Changing an antibody against a snake's epididymal secretory protein

The target sequence, from Colubrinae epididymal secretory protein 4-like isoform X1: MKLLLGSLLLAGVCWLGAAMDFTTMSNFKSKKMSGEWHPVANIVIEKQFPQYTLKAMPKGGLSYSYRYLANGKCKTRRFRFAEQGQAGKYKITSQATTQILDTDYESYIISYIERGMDAFLTLASKEKTMSSDLETKFKEFASTAGVTGEVVPLISTETC

The starting antibody Fv: VH: EVQLLESGGGLVQPGGSLRLSCAASGFTFGESYSSWVRQAPGKGLELVSDIGDSFLGDATYYSDSVKDRFTISRDDSKNTLYLQMNSLRAEDTAVYYCTVIIEPPKEYWGQGTLVTVSS VL: DIQLTQSPSSLSASVGDRVTITCRASQSLLGILILGWHWYQQKPGKAPKLLIYRASKLASGVPSRFSGSGSGTDFTLTISSLQPEDFATYYCQHSGGSPSTFGGGTKVEIK

Folding the sequences together gives this model.
Amino acid sequence: MKLLLGSLLLAGVCWLGAAMDFTTMSNFKSKKMSGEWHPVANIVIEKQFPQYTLKAMPKGGLSYSYRYLANGKCKTRRFRFAEQGQAGKYKITSQATTQILDTDYESYIISYIERGMDAFLTLASKEKTMSSDLETKFKEFASTAGVTGEVVPLISTETC
Amino acid sequence: EVQLLESGGGLVQPGGSLRLSCAASGFTFGESYSSWVRQAPGKGLELVSDIGDSFLGDATYYSDSVKDRFTISRDDSKNTLYLQMNSLRAEDTAVYYCTVIIEPPKEYWGQGTLVTVSS
Amino acid sequence: DIQLTQSPSSLSASVGDRVTITCRASQSLLGILILGWHWYQQKPGKAPKLLIYRASKLASGVPSRFSGSGSGTDFTLTISSLQPEDFATYYCQHSGGSPSTFGGGTKVEIK
Repeated sequence: MKLLLGSLLLAGVCWLGAAMDFTTMSNFKSKKMSGEWHPVANIVIEKQFPQYTLKAMPKGGLSYSYRYLANGKCKTRRFRFAEQGQAGKYKITSQATTQILDTDYESYIISYIERGMDAFLTLASKEKTMSSDLETKFKEFASTAGVTGEVVPLISTETC
Repeated sequence: EVQLLESGGGLVQPGGSLRLSCAASGFTFGESYSSWVRQAPGKGLELVSDIGDSFLGDATYYSDSVKDRFTISRDDSKNTLYLQMNSLRAEDTAVYYCTVIIEPPKEYWGQGTLVTVSS
Repeated sequence: DIQLTQSPSSLSASVGDRVTITCRASQSLLGILILGWHWYQQKPGKAPKLLIYRASKLASGVPSRFSGSGSGTDFTLTISSLQPEDFATYYCQHSGGSPSTFGGGTKVEIK
């Protein structure tokens, strides 16, 4: 475990037994995260995720919501991303946390999600499809973080 | 106390259908990660299907062996997980477990329900 | 899919022995994917019970003689001093890919 501190700190990852400890973004500004976002890739989980809306909350944190069809009616689910004492790190539910690892606030978000037994990286974009530039950026980020594996394009869910 | 109770197993002929139910108490399925895992007699564990929590849109998965024949669903008003099994085959014979992850390491398994597919 | 090959398929050991069970993934699992490793214990006629989650964490009530470790493609469950109640079949699982998959199992018998 100690050998991880000497040579890979610039990669933004420390291996501490059963936990990931990613470096927090410098000067992360949650107020700039508002907008619609499209999950476009994971490493390596092949699961469908809805497009979603983020809204900056006046007192901090983020509101996350998405729309879905239930029995022919369009409904909204909403979650609060509650701050965890570090900018960009949020608790969402009793079993789900997320950390925003990299974003330009305008075109992409790279996030780490722990949910139930799962832990994975995900890429969201302002566009419905993943550009080749974003795919390259996501692969390079994952490689620097010590994650090897296929980038799995996400299948868009229906919108209301 | 969290409890899971599977039901709906039994003897069925090839090509038939069954619906398995998993009734829950002590937690709400809508905020959990839930699965059906099966074990054929004398064999190992196989993930059949899962359904994610509502945070990521209730994403579902099916193993290749059951894809297009089985459907996982959740009824939050009844706090019940379902597995609809159609076009059953002899190789679907197994004990079917309902599993749920509320918050690691809080993972719970039901007692299992036996499905036998035989002519 | 990530395929898991578990070895040995069975073993015999005496009470007090150190027991090692290995699970090998079909691809290298590095970084955050290490957190997808889990181990289960199953006794005859019972549902499986979680032993180790997220590579090395003990589930509630699991004795410290159990441990998990590994790198790359290989992941190992160790029982440092086998006890009579440890007779069971052990399964590895990896949940980081899609689908989540189980190893074939290792039956542990006492001599």

Numbering is sequential along each chain, and residues without a heavy-chain or light-chain label are the target's. The site offers aromatic side chains around Tyr64 and Phe79, a hydrophobic patch around Met20 and Phe22, and positive charges at Lys47, Arg77 and Arg115. Both antibody chains meet at target Met117. All structures and outcomes here are computed, not measured. Each mutant is compared with the template, the best design so far.

1. Q: Could serine in place of heavy-chain Asp53 cost the binder some of its grip? A: No, the predicted grip tightens, and this mutant becomes the template. The aspartate hydrogen-bonds to target Gln95 and rests against Arg115, whereas serine has no lasting contact. Elsewhere, light-chain Ser95 gains a hydrogen bond to Asp118, but heavy-chain Asp50 loses its salt bridge to Lys47. These trades don't clearly explain the gain.

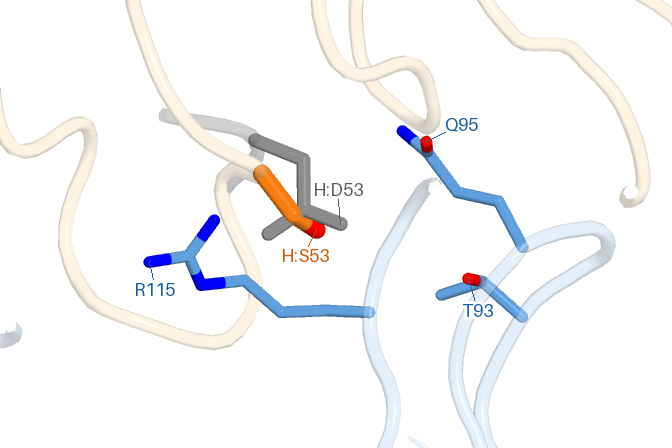
Serine (orange) in place of heavy-chain Asp53 (gray), with target Thr93, Gln95 and Arg115 (blue). Only one of the repeated predictions is pictured each time, with dashes for its possible hydrogen bonds; the discussion ignores those that don't recur across predictions.

2. Q: Is binding affected by aspartate in place of heavy-chain Ser32, valine in place of heavy-chain Phe55 and aspartate in place of light-chain Gly96? A: It seems so: predicted binding weakens greatly, and the template stays. The mutant cannot be placed reliably, so its contacts are unknown. Valine may be too small to replace a ring nestled among target Tyr64, Phe79, Phe81, Ile92 and Ile113, though either new charge could also be responsible.

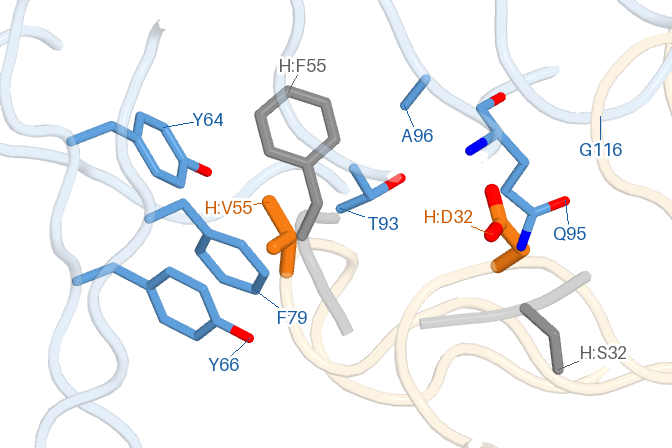
Heavy-chain Val55 and Asp32 laid onto the template's pose, with target Tyr64, Tyr66, Phe79 and Gln95.

3. Q: What happens to binding with asparagine in place of light-chain Arg54 and proline in place of light-chain Ala55? A: It is predicted to go down, so neither is kept. The arginine forms a salt bridge with target Glu114 and hydrogen-bonds to the backbone of Gly116 and Met117. Short, neutral asparagine only grazes Ala18 and Met117, and the pose moves. Losing the charge pair plausibly hurts, but proline may also distort the loop.

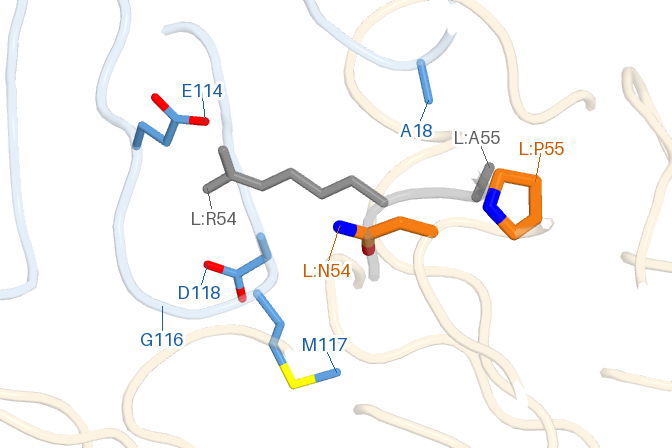
The changes to light-chain Asn54 and Pro55, with target Ala18, Glu114, Gly116 and Met117.

4. Q: What do glutamate in place of heavy-chain Ser54 and valine in place of heavy-chain Ile102 mean for target engagement? A: Stronger engagement is predicted, making this the template. Glutamate keeps serine's backbone hydrogen bond to target Tyr66 and its contact with Arg77, and the longer side chain also reaches Phe79. Valine's backbone bonds to Ser94, which isoleucine only brushed. Either change could account for the gain.

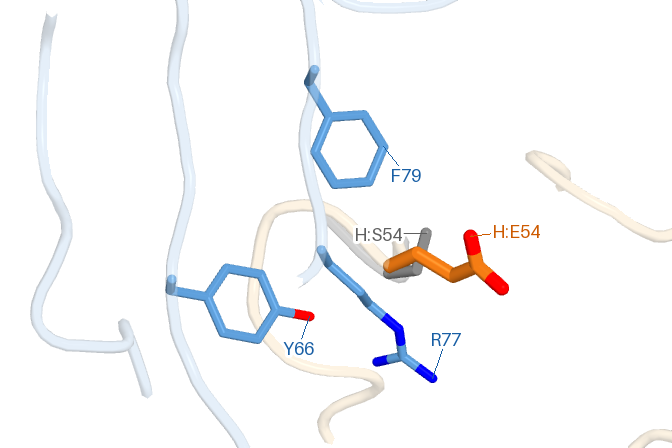
Glutamate in place of heavy-chain Ser54, with target Tyr66, Arg77 and Phe79.

5. Q: Can a mutant with methionine in place of heavy-chain Glu31, isoleucine in place of light-chain Leu33 and histidine in place of light-chain Tyr53 out-bind the template? A: No, it is predicted to fall short. Methionine settles against target Thr93, while isoleucine and histidine retain the contacts with Val44 and Met117, respectively. Backbone bonds to Gln95 appear, but heavy-chain Phe55 and Leu56 both leave Arg115. No single change can be blamed.

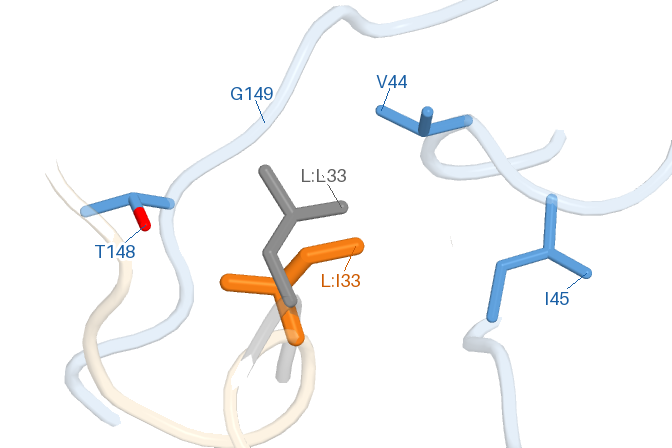
Isoleucine in place of light-chain Leu33, with target Val44, Ile45 and Thr148.

6. Q: Does aspartate in place of heavy-chain Glu31 make a better, worse or equivalent binder? A: A far worse one, by prediction, so the template stands. Glutamate only skims target Thr93 and Gln95, while the shorter aspartate makes a backbone hydrogen bond to Gln95. Heavy-chain Ser53 loses its own bond to Gln95, but the mixed gains and losses don't explain so large a drop.

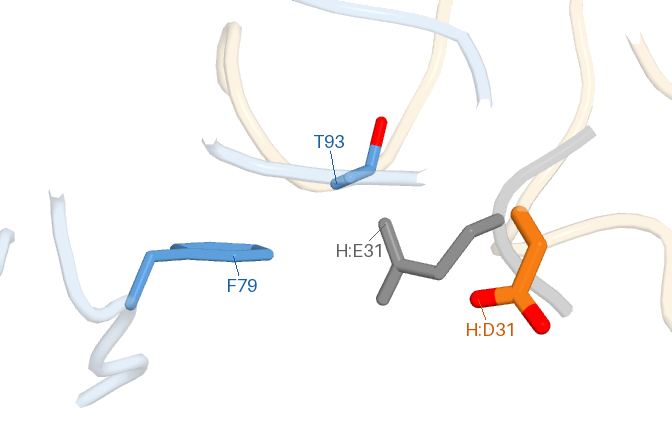
Aspartate in place of heavy-chain Glu31, with target Phe79 and Thr93.

7. Q: Could restoring aspartate in place of heavy-chain Ser53 cost the binder some grip? A: Yes, the modelled grip loosens sharply, and serine stays. A hydrogen bond to target Gln95 gives way to a salt bridge with Arg115. Meanwhile heavy-chain Phe55 trades Ile113 and Arg115 for Tyr64 and Phe81. The charge pair looks attractive, and the contacts leave the size of the loss unexplained.

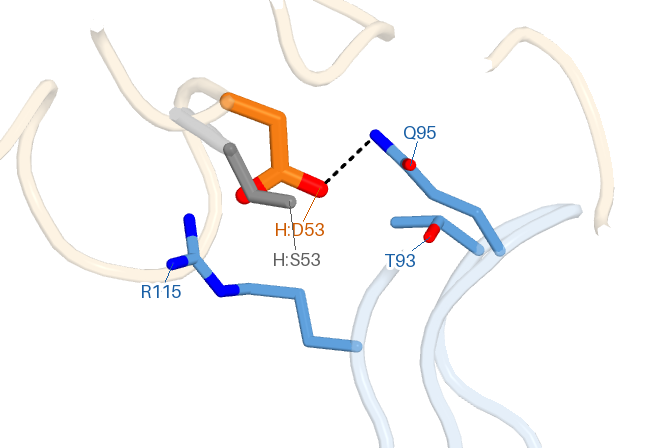
Aspartate in place of heavy-chain Ser53, with target Thr93, Gln95 and Arg115.

8. Q: Does aspartate in place of heavy-chain Tyr33 affect binding? A: It seems to: computed binding weakens, and the change is dropped. The tyrosine lies against target Arg115. Aspartate forms a salt bridge with that arginine but also sits near the negative Asp118. In this setting, repulsion and the missing ring may outweigh the new attraction.

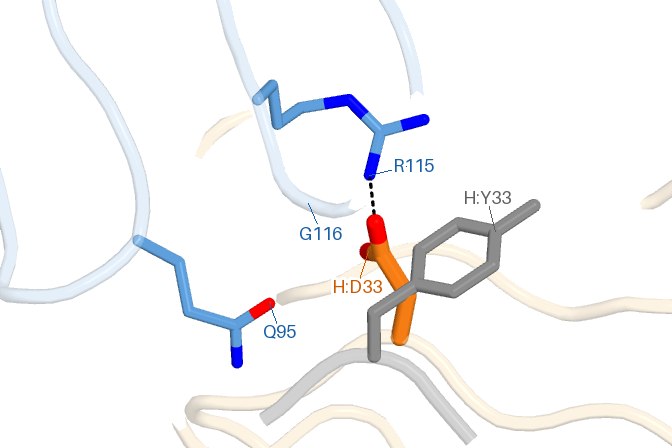
Aspartate in place of heavy-chain Tyr33, with target Gln95, Arg115 and Gly116.

9. Q: What happens with proline in place of heavy-chain Glu54, tyrosine in place of heavy-chain Leu56 and asparagine in place of light-chain Ser98? A: Binding is expected to go down, so the template holds. Proline keeps the backbone bond to target Tyr66 but gives up Phe79. Tyrosine adds a hydrogen bond to Asp118, and asparagine meets Glu46. The pose shifts, perhaps to accommodate a stiffer, bulkier heavy-chain loop.

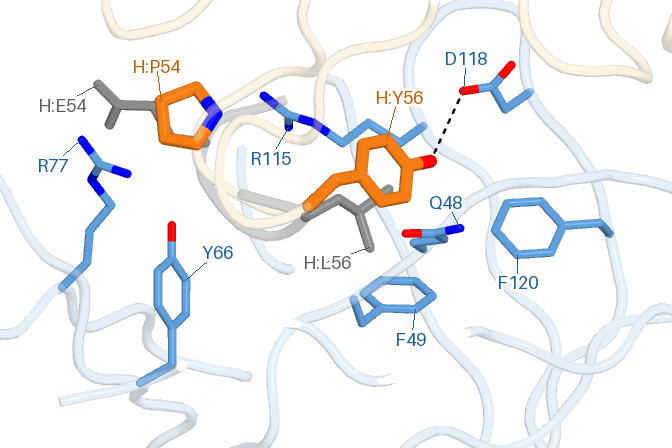
The changes to heavy-chain Pro54 and Tyr56, with target Phe49, Tyr66, Arg77, Arg115 and Asp118.

10. Q: How does engagement respond to aspartate in place of heavy-chain Ser53 plus asparagine in place of light-chain Leu33? A: Weaker engagement is predicted, and the template is unchanged. Aspartate again swaps target Gln95 for a salt bridge with Arg115. Asparagine exchanges leucine's hydrophobic contact with Val44 for a hydrogen bond to the Thr148 backbone. The loss is smaller than with this aspartate alone, suggesting that asparagine helps here.

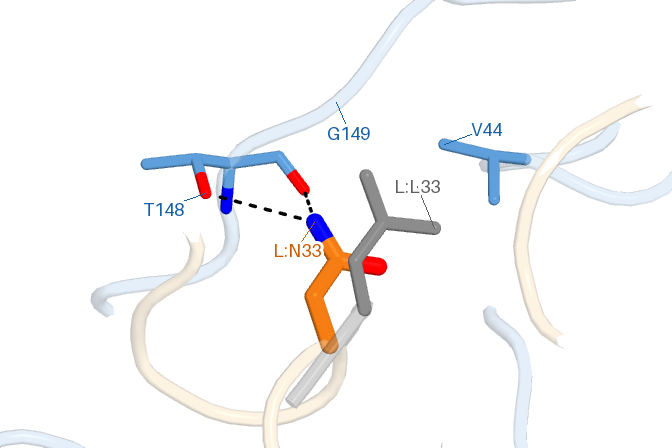
Asparagine in place of light-chain Leu33, with target Val44, Thr148 and Gly149.

11. Q: Can aspartate in place of heavy-chain Glu31, with asparagine in place of light-chain Leu33, beat the template? A: No, its predicted binding falls short. Aspartate's backbone bonds to target Gln95, and heavy-chain Ser53 again loses that partner. Asparagine keeps the Val44 contact while its amide reaches the Thr148 backbone. Once more it appears to soften a damaging change.

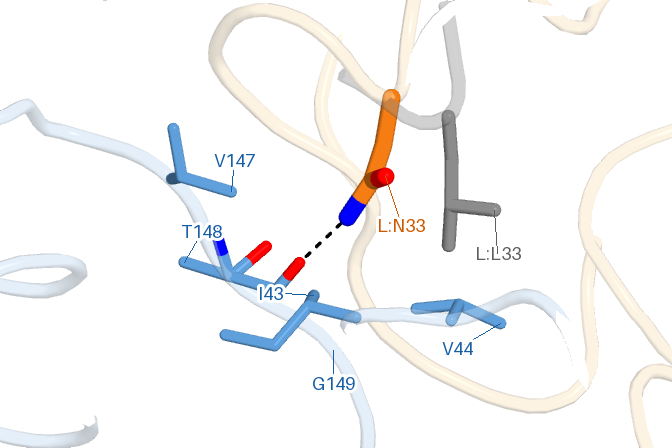
Asparagine in place of light-chain Leu33, with target Ile43, Val44, Val147 and Thr148.

12. Q: With glycine in place of heavy-chain Pro105 and asparagine in place of light-chain Leu33, is the binder better, worse or equivalent? A: About equivalent in the prediction, so the template remains. Glycine loses proline's faint touch on target Met117, and heavy-chain Pro104 also leaves that residue. Asparagine trades Val44 for the Thr148 backbone bond. The effects may cancel, or both may be small.

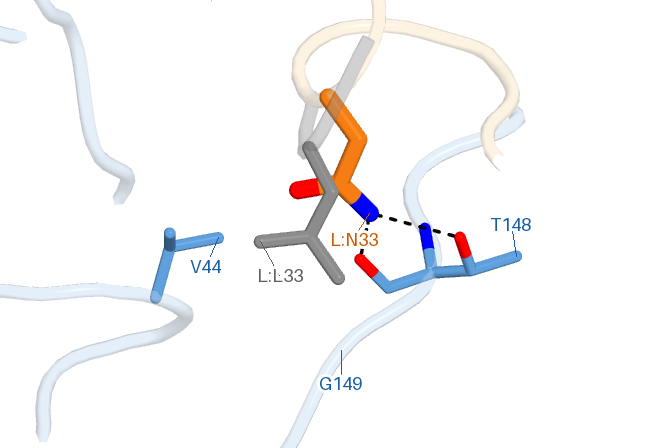
Asparagine in place of light-chain Leu33, beside target Val44, Thr148 and Gly149.

13. Q: Could aspartates in place of heavy-chain Tyr33 and Ser53, plus asparagine in place of light-chain Leu33, cost some grip? A: No, the predicted grip tightens, and all three enter the template. Both aspartates form salt bridges with target Arg115, replacing tyrosine's packing there and serine's bond to Gln95, although Asp118 remains close. Asparagine holds both Val44 and the Thr148 backbone. The pose shifts, and heavy-chain Phe55 gains Phe49, Tyr64 and Phe81 as packing partners. Each aspartate hurts alone, so the changes seem to depend on one another, perhaps through the new pose.

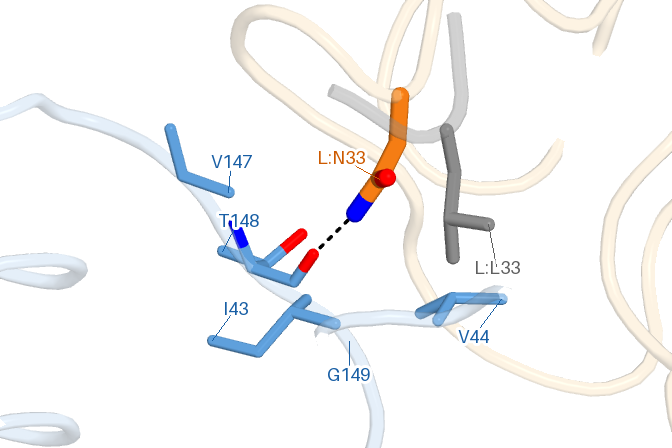
Asparagine in place of light-chain Leu33, among target Ile43, Val44, Val147 and Thr148.

14. Q: Do tyrosine in place of heavy-chain Leu56 and aspartate in place of light-chain Ser28 affect binding? A: They seem to: modelled binding weakens greatly, and both are dropped. Aspartate preserves serine's backbone bond to target Thr148. Tyrosine adds contact with Phe120 and a hydrogen bond to Asp118, but heavy-chain Phe55 loses Tyr64, Phe81 and Ala96. The larger ring may dislodge its neighbour, though the aspartate could contribute too.

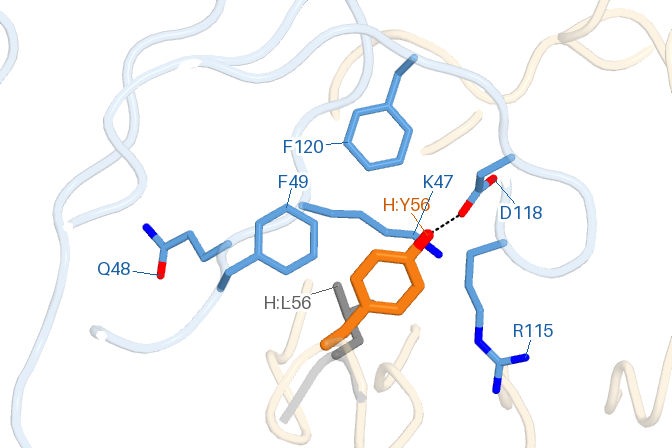
Tyrosine in place of heavy-chain Leu56, with target Lys47, Phe49, Arg115, Asp118 and Phe120.

15. Q: What happens to binding with glutamate in place of heavy-chain Leu56? A: It is predicted to stay roughly put, and leucine is retained. Glutamate lies against target Lys47, Phe49 and Arg115 as leucine does, adding a salt bridge to Arg115. Heavy-chain Phe55 loses Phe81, which, along with the cost of taking a charge out of water, may offset that bridge.

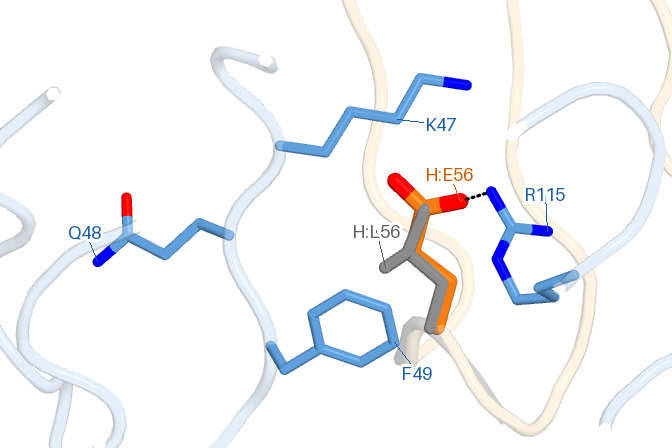
Glutamate in place of heavy-chain Leu56, with target Lys47, Phe49 and Arg115.

The best design is mutant 13, predicted to bind far better than the start, with a confidently modelled interface: VH: EVQLLESGGGLVQPGGSLRLSCAASGFTFGESDSSWVRQAPGKGLELVSDIGDEFLGDATYYSDSVKDRFTISRDDSKNTLYLQMNSLRAEDTAVYYCTVIVEPPKEYWGQGTLVTVSS VL: DIQLTQSPSSLSASVGDRVTITCRASQSLLGINILGWHWYQQKPGKAPKLLIYRASKLASGVPSRFSGSGSGTDFTLTISSLQPEDFATYYCQHSGGSPSTFGGGTKVEIK

It carries heavy-chain Asp33, Glu54 and Val102 and light-chain Asn33. Heavy-chain position 53 is back to its original aspartate.

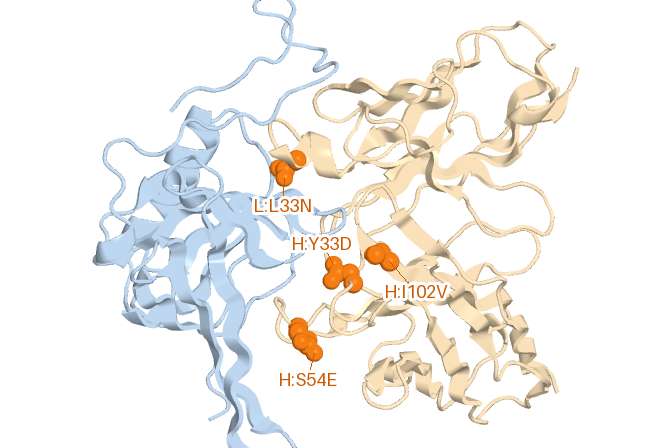
The final complex, with the target pale blue, the binder pale orange and side chains that differ from the start as orange spheres.

So what does this target want? The predictions favor acidic partners for its positive charges: heavy-chain Asp33 and Asp53 at target Arg115, heavy-chain Glu54 and Asp58 at target Arg77, and heavy-chain Asp50 at target Lys47. The pair at Arg115 is favored as a set with light-chain Asn33, whose amide suits the target's Thr148 backbone. Target Glu114 calls for the opposite charge, supplied by light-chain Arg54.

The favored designs also keep an aromatic ring at heavy-chain 55 among the target's aromatics, hydrophobic light-chain Ile32 in the patch around target Phe22, and light-chain His38, Leu50 and Tyr53 around target Met117.

The predictions argue against shortening heavy-chain Glu31 to aspartate or introducing either Arg115-facing aspartate alone. Valine at heavy-chain 55, tyrosine at heavy-chain 56 and asparagine at light-chain 54 also look risky, though each appears only alongside other changes. An added salt bridge or hydrogen bond is no guarantee here, so judge it together with the packing around it.